Client: The target is a bacterial mannose-6-phosphate isomerase.

Target sequence: MDDKVNLAAKLALLDKPYSPGIVGYLNDLKLVVVKAHGDFVWHKHDDTDDFFLVVKGRLRIELRDRVVELEEGELFVVPRGVEHRPRADEEAHVLLIEPRGTVNTGDAGGELTAEERHI

Starting minibinder sequence: GRARAALDPEGLEFYDRNEGFFREVAPSDTLEEMRRIVAETPADSPSPALRAQRAFLEDTLEEQ

Predicted starting complex, target first:
């Protein structure tokens, strides 16, 4: 199977901010794209690190002690247990890499049959 | 809960779409952390995500 993924094309399919879509897998990791716009919520993952790569635009990741600003082509990994809040003044396009089963916005919660959007 | 019932339509849509996320990964393993987020978040925040999270945490705190 030879299904290369164009991130811009996949991102164009998303119609709501913070409503992610799975675009592929690497071992036990899912590759996820999302449009960020406006303030998301304070959250943390106790068991997993959170990977953010900006594909287009600018993303702020607010931490309790500082703000990490990411522009196109920049990435940041929020360590497990660290509270953070993504924020984008203008729509930003973001690639996430996270373990399968990690709960995202739009998921039904910790069930394997949760509504995960594949695009 | 009472806080969810008081949400505006946009906040309620976000709440219902993301309740699983709030339940599984919301910021707090402790009541203190939940209270901090509620105290920091205006009930009239322009962000429907923040209004929804605030309502979720308020209802959770009342269930303790």
């Amino acid at each position: 199977m030879d299904d290369k993924v164009n991130l811009a094309a996949k991102l164009a399919l998303l119609d709501k901010p913070y409503s992610p879509g799975i675009v592929g897998y690497l071992n036990d990791l899912k590759l996820v794209v999302v449009k960020a716009h406006g303030d998301f919520v304070w959250h943390k993952h106790d068991d997993t690190d959170d990977f953010f790569l900006v594909v287009k635009g600018r993303l702020r990741i607010e931490l309790r002690d500082r703000v990490v600003e990411l522009e196109e082509g920049e990435l940041f990994v929020v360590p497990r247990g660290v509270e953070h809040r993504p924020r984008a003044d203008e729509e930003a396009h973001v690639l996430l890499i996270e373990p399968r089963g990690t709960v995202n916005t739009g998921d039904a919660g910790g069930e394997l049959t949760a509504e995960e959007r594949h695009i | 809960g009472r806080a969810r019932a008081a949400l505006d339509p946009e906040g309620l849509e976000f709440y219902d779409r993301n309740e699983g996320f709030f339940r599984e990964v919301a910021p707090s393993d402790t009541l203190e952390e939940m209270r901090r987020i509620v105290a920091e978040t205006p009930a009239d925040s322009p962000s429907p995500a923040l209004r929804a999270q605030r309502a979720f945490l308020e209802d959770t705190l009342e269930e303790q």

Consultant: All structures and binding outcomes here are computed predictions, not measurements.

Client: What does Q53K do in the binder's fourth helix?

Consultant: It is predicted to weaken binding. Binder Gln53 rests against target Val41 and hydrogen-bonds to the backbone of target Trp42, whereas the lysine variant cannot be placed reliably. A neutral amide can both donate and accept hydrogen bonds, so it probably suits this backbone better than a charged amine. Gln53 stays.

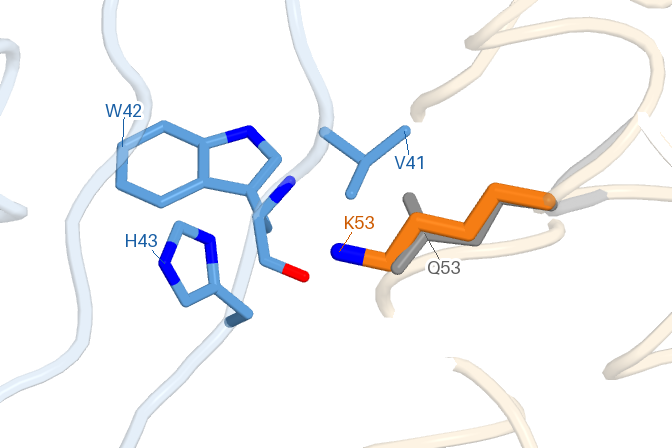
Q53K overlaid on the parent pose near target Val41, Trp42 and His43, with the old side chain gray, the new one orange and target residues blue. Throughout, dashed lines are the polar contacts of just the one model drawn; the discussion ignores those that don't recur across predictions.

Client: And P27H, in the second helix?

Consultant: Computed binding goes down. Binder Pro27 nestles against target Trp42, His43 and Glu83, and with histidine no dependable arrangement emerges. The larger, polar ring may be hard to accommodate there, and the parent sequence is unchanged.

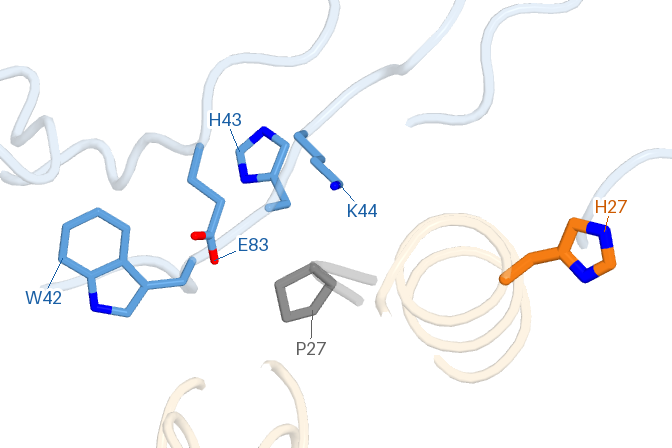
P27H overlaid on the parent pose, with target Trp42, His43, Lys44 and Glu83.

Client: How does the loop substitution S47I fare?

Consultant: It is inferior by the score and is dropped. Binder Ser47 hydrogen-bonds to the backbone of target Asp39. Isoleucine replaces the hydroxyl with a branched hydrocarbon, which plausibly costs that bond, although the variant's placement is too uncertain to tell.

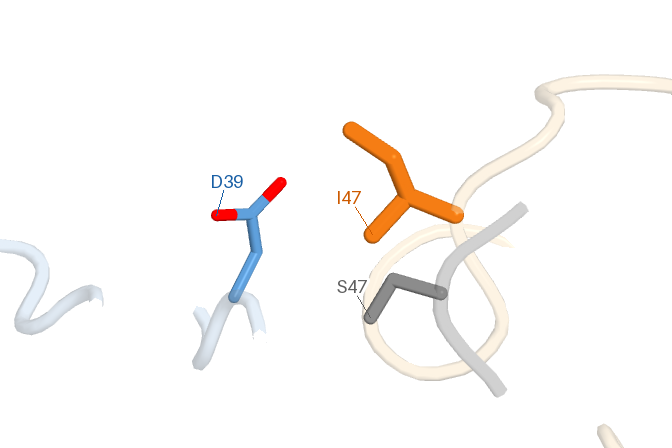
S47I beside target Asp39.

Client: What about D29W, in the loop after the second helix?

Consultant: The modelled interaction gets stronger. Binder Asp29 sits near target Asp46, putting like charges together. Trp29 instead lies against target Trp42, His43 and Lys44 and hydrogen-bonds to target Glu83. Neighboring binder Ser28 gains packing and hydrogen bonding with target Lys44, although binder Val25 loses target His45, and binder Pro27 and Ile37 lose target Trp42.

The gain likely combines relief from repulsion with the indole's broad surface and hydrogen-bond donor. D29W joins the parent sequence.

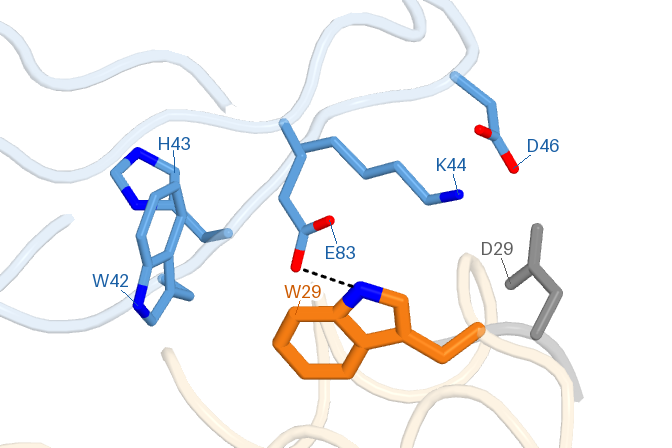
D29W among target Trp42, His43, Lys44, Asp46 and Glu83.

Client: What happens with S47R on that background?

Consultant: It is predicted to weaken binding greatly, so serine stays. No trustworthy complex shows what replaces the bond from binder Ser47 to the target Asp39 backbone. Since both hydrophobic isoleucine and charged arginine do worse, I infer that this position prefers a small hydrogen-bonding side chain.

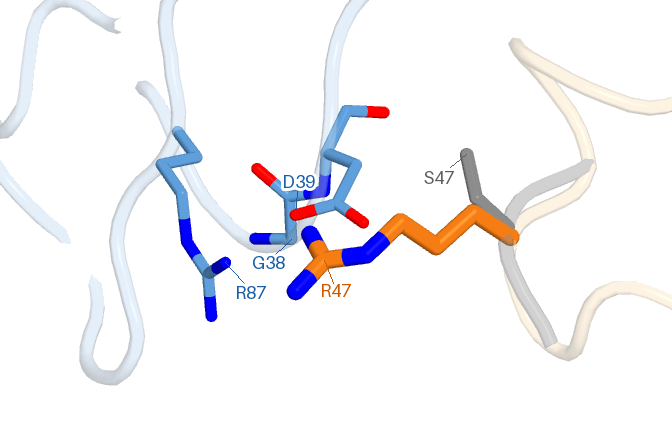
S47R overlaid on the parent pose, with target Gly38, Asp39 and Arg87.

Client: And W29G?

Consultant: Computed binding goes down, and the variant is set aside. Glycine has no side chain to reproduce the packing of binder Trp29 on target Trp42, His43 and Lys44, or its bond to target Glu83. It may also loosen the loop, but the binder's position is unresolved.

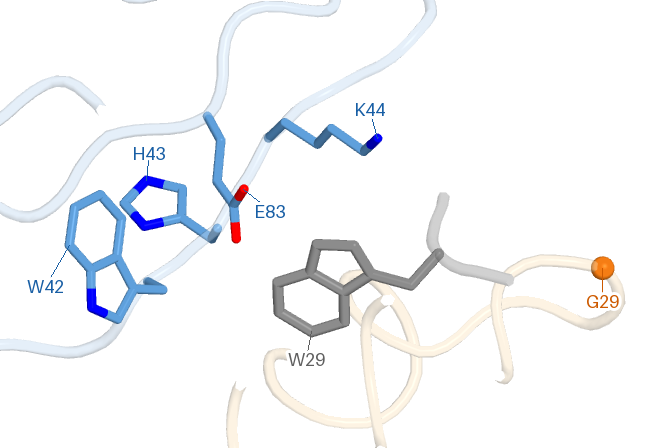
W29G overlaid on the parent pose, with target Trp42, His43, Lys44 and Glu83.

Client: What does S28A do at the end of the second helix?

Consultant: Predicted binding is about the same. Binder Ala28 still touches target Lys44 but lacks the hydrogen bonds that Ser28 makes with it. Those bonds apparently add little overall, perhaps because water can satisfy the same groups. The parent sequence keeps serine.

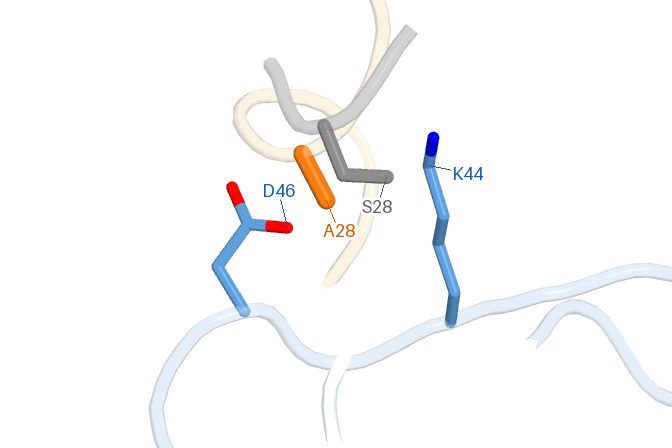
S28A beside target Lys44 and Asp46.

Client: And S28Y at the same position?

Consultant: The modelled interaction gets weaker, so Ser28 remains. Binder Tyr28 keeps a hydrogen bond from its own backbone to target Lys44, spreads across target Lys44, His45 and Asp46, and bonds to target Asp47. The bond to the target Lys44 backbone disappears, but alanine loses that without penalty. The contacts do not explain this decline, and a larger footprint evidently need not help.

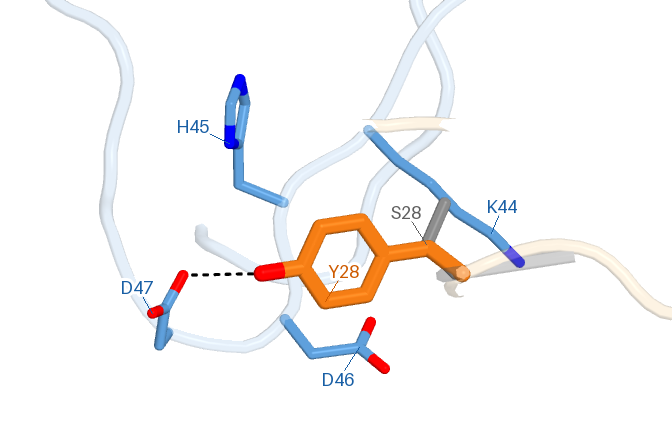
S28Y with target Lys44, His45, Asp46 and Asp47.

Client: How does W29K compare with the parent sequence?

Consultant: It is inferior by the score. Lysine could in principle pair with a nearby target carboxylate, but no reliable docking supports that. Its flexible chain probably cannot replace the flat face that binder Trp29 presents to target Trp42, His43 and Lys44. Tryptophan is retained.

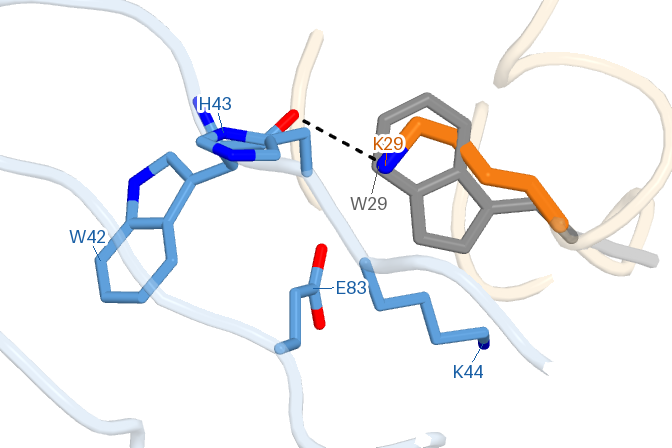
W29K near target Trp42, His43, Lys44 and Glu83.

Client: What about V25E, in the second helix?

Consultant: Computed binding holds roughly level. Like valine, binder Glu25 leans on target His43, and it adds hydrogen bonds to target His45 and the target Lys44 backbone. Meanwhile, binder Glu24 loses target Val103, and binder Trp29 trades its hydrogen bond to target Glu83 for simple packing. Gains and losses may cancel, and Val25 stays.

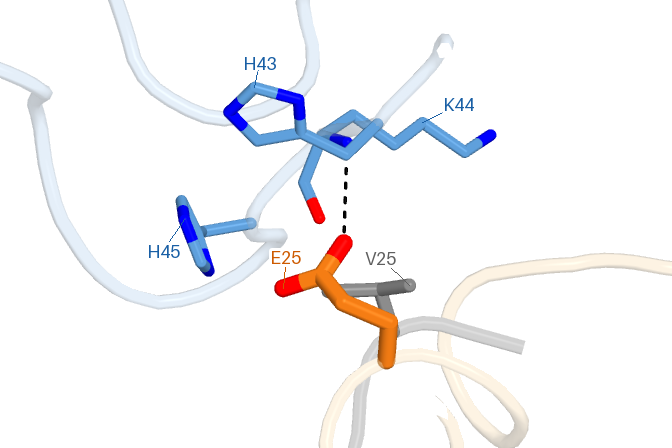
V25E alongside target His43, Lys44 and His45.

Client: What does L50E do in the fourth helix?

Consultant: It is predicted to strengthen binding. Binder Leu50 lies against target Asp39 and Val41, whereas Glu50 forms a salt bridge with Arg85 on a target strand. That pairing seems to outweigh the lost packing, the nearby negative charge of target Asp39, and the separation of binder Phe22 from target Val41. The parent sequence now carries D29W+L50E.

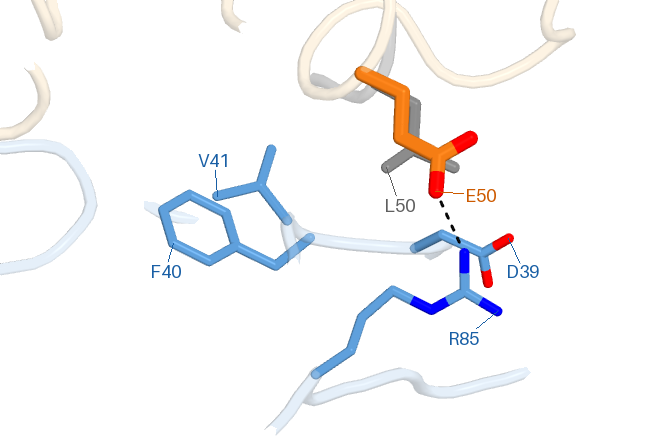
L50E with target Asp39, Phe40, Val41 and Arg85.

Client: And F14H, in the second helix?

Consultant: Computed binding goes down, so it is not kept. Binder Phe14 rests on target Phe40, while His14 finds no lasting partner. Binder Glu13 also loses its salt bridge to target Lys16, and binder Arg17 its hydrogen bond to the target Tyr18 backbone.

Binder Arg17 does escape the like charge of target Lys16, and binder Glu50 gains contact with target Val41, but these appear insufficient. The smaller, more polar ring is probably a poorer partner for target Phe40.

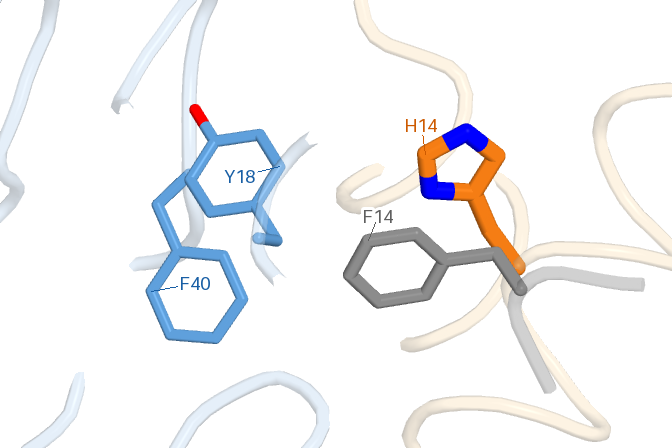
F14H near target Tyr18 and Phe40.

Client: What happens with F14L?

Consultant: The modelled interaction gets much weaker. Binder Leu14 touches target Tyr18 instead of target Phe40. Binder Glu13, Arg17 and Asn18 make new contacts with target Lys16, Ser19 and Tyr18, respectively, but binder Arg17 loses its bond to the target Tyr18 backbone. Farther away, binder Trp29 comes off target Trp42 and Lys44.

Both replacements abandon target Phe40, suggesting that a phenyl ring helps seat the helix in a way hydrophobicity alone cannot. Binder Phe14 stays.

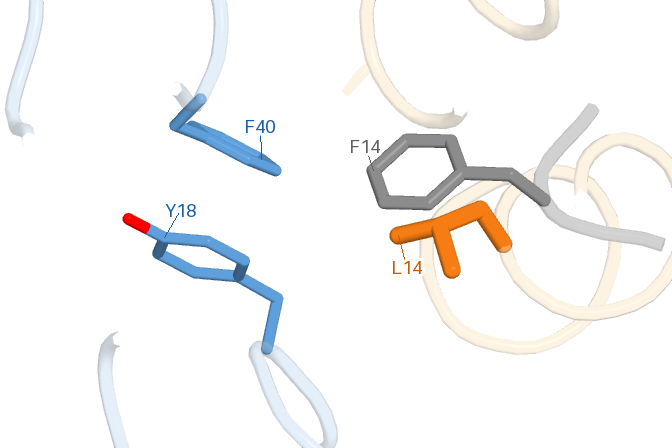
F14L near target Tyr18 and Phe40.

Client: How about D16Y, on the same helix?

Consultant: It is essentially tied by the score, and binder Asp16 remains. Neither side chain holds a steady contact with the target, which may explain the indifference. Elsewhere, binder Phe14 gains target Tyr18, binder Arg17 presses against target Lys16, and binder Trp29 touches target Glu83 instead of hydrogen-bonding to it.

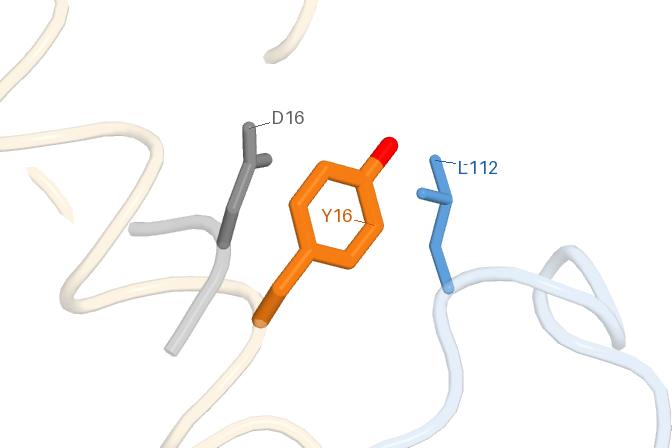
D16Y with target Leu112.

Client: What does E40Y do in the third helix?

Consultant: Computed binding goes down sharply. Binder Glu40 forms a salt bridge with target Arg64, and the tyrosine variant has no well-defined placement. A bulky neutral ring cannot supply that charge pairing, which is a likely cause. Glutamate is kept.

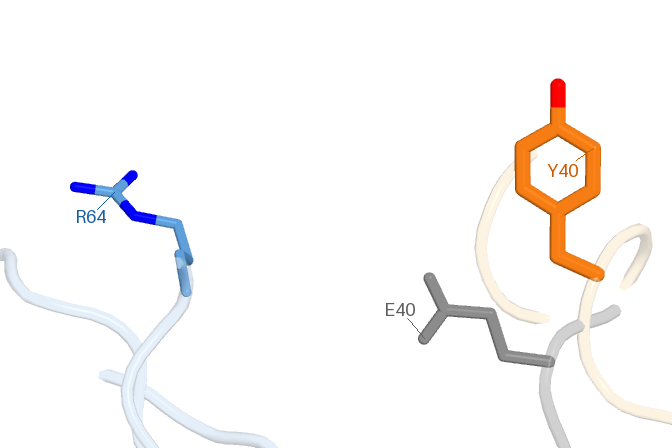
E40Y beside target Arg64.

Client: And W29D, which restores the starting residue?

Consultant: It is far inferior by the score. Binder Asp29 makes a salt bridge with target Lys44 but again sits near negatively charged target Asp46. The indole's packing and hydrogen bond vanish, as does the hold of binder Ser28 on target Lys44. Binder Asn18, Phe22 and Val25 regain target Thr105, Val41 and His45, respectively, without making up the difference.

Glycine and lysine also do worse despite having no negative charge, so binder Trp29 probably contributes more than relief from repulsion. It stays.

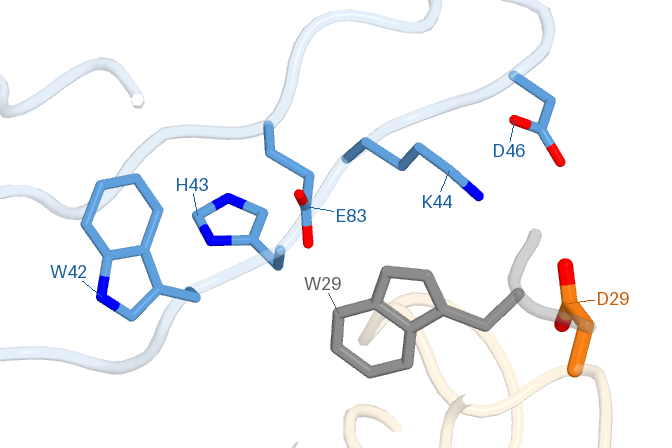
W29D among target Trp42, His43, Lys44, Asp46 and Glu83.

Client: What about P27A?

Consultant: The modelled interaction gets stronger, and the substitution is carried forward. In this parent sequence, binder Pro27 only grazes target Asp46, and Ala27 has no persistent target contact. Binder Phe14 gains packing with target Tyr18, and binder Ser47 with target Asp39. Binder Glu33, however, loses its salt bridge to target Lys44 and approaches the like charge of target Glu83.

These mixed changes do not clearly explain the gain. Alanine may suit the helix better than proline while avoiding the bulk of histidine, though P27H belongs to a different background.

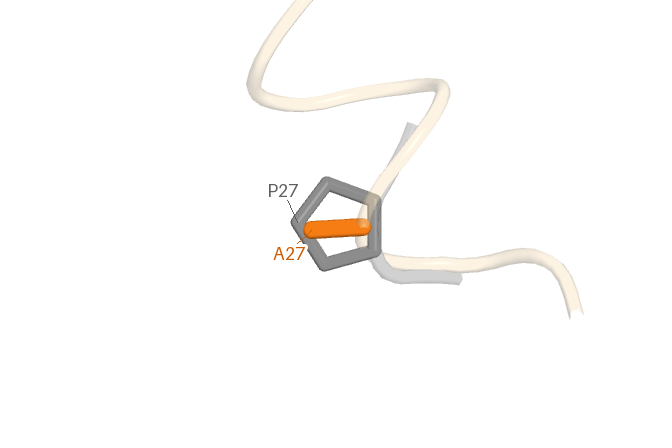
P27A, with no target residue close enough to be drawn.

Client: Which design is best overall?

Consultant: The one carrying P27A+D29W+L50E. Its predicted binding is far stronger than the starting design's, with moderate confidence in the modelled interface.

Final sequence: GRARAALDPEGLEFYDRNEGFFREVAASWTLEEMRRIVAETPADSPSPAERAQRAFLEDTLEEQ

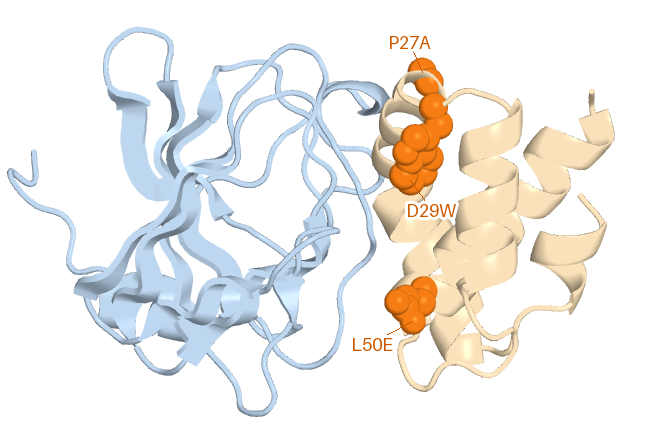
The whole final complex, with the target pale blue, the binder pale orange and the side chains of P27A+D29W+L50E as orange spheres.

Client: What does this target want from a binder?

Consultant: The predictions favor aromatic side chains against a site made mostly of loops. Binder Phe14 meets target Tyr18 and Phe40, while binder Trp29 covers target Trp42 and His43 and hydrogen-bonds to target Glu83. Binder Phe21 also lies across target Phe40, His43 and Val103 through Thr105, although no variant tests its importance.

They also favor acidic partners for the target's arginines, with binder Glu40 facing target Arg64 and binder Glu50 facing target Arg85. Neutral polar side chains suit the accessible backbone: a small binder Ser47 for target Asp39, and binder Gln53 for target Trp42. Alanine is preferred at binder position 27, probably for indirect reasons, while D16Y, V25E and S28A make little difference.

On the binder, the predictions argue against bulky replacements at 27, 28 and 47, lysine at 53, tyrosine at 40, and giving up phenylalanine at 14 or tryptophan at 29. They favor preserving those aromatic, charged and backbone pairings over simply adding contacts.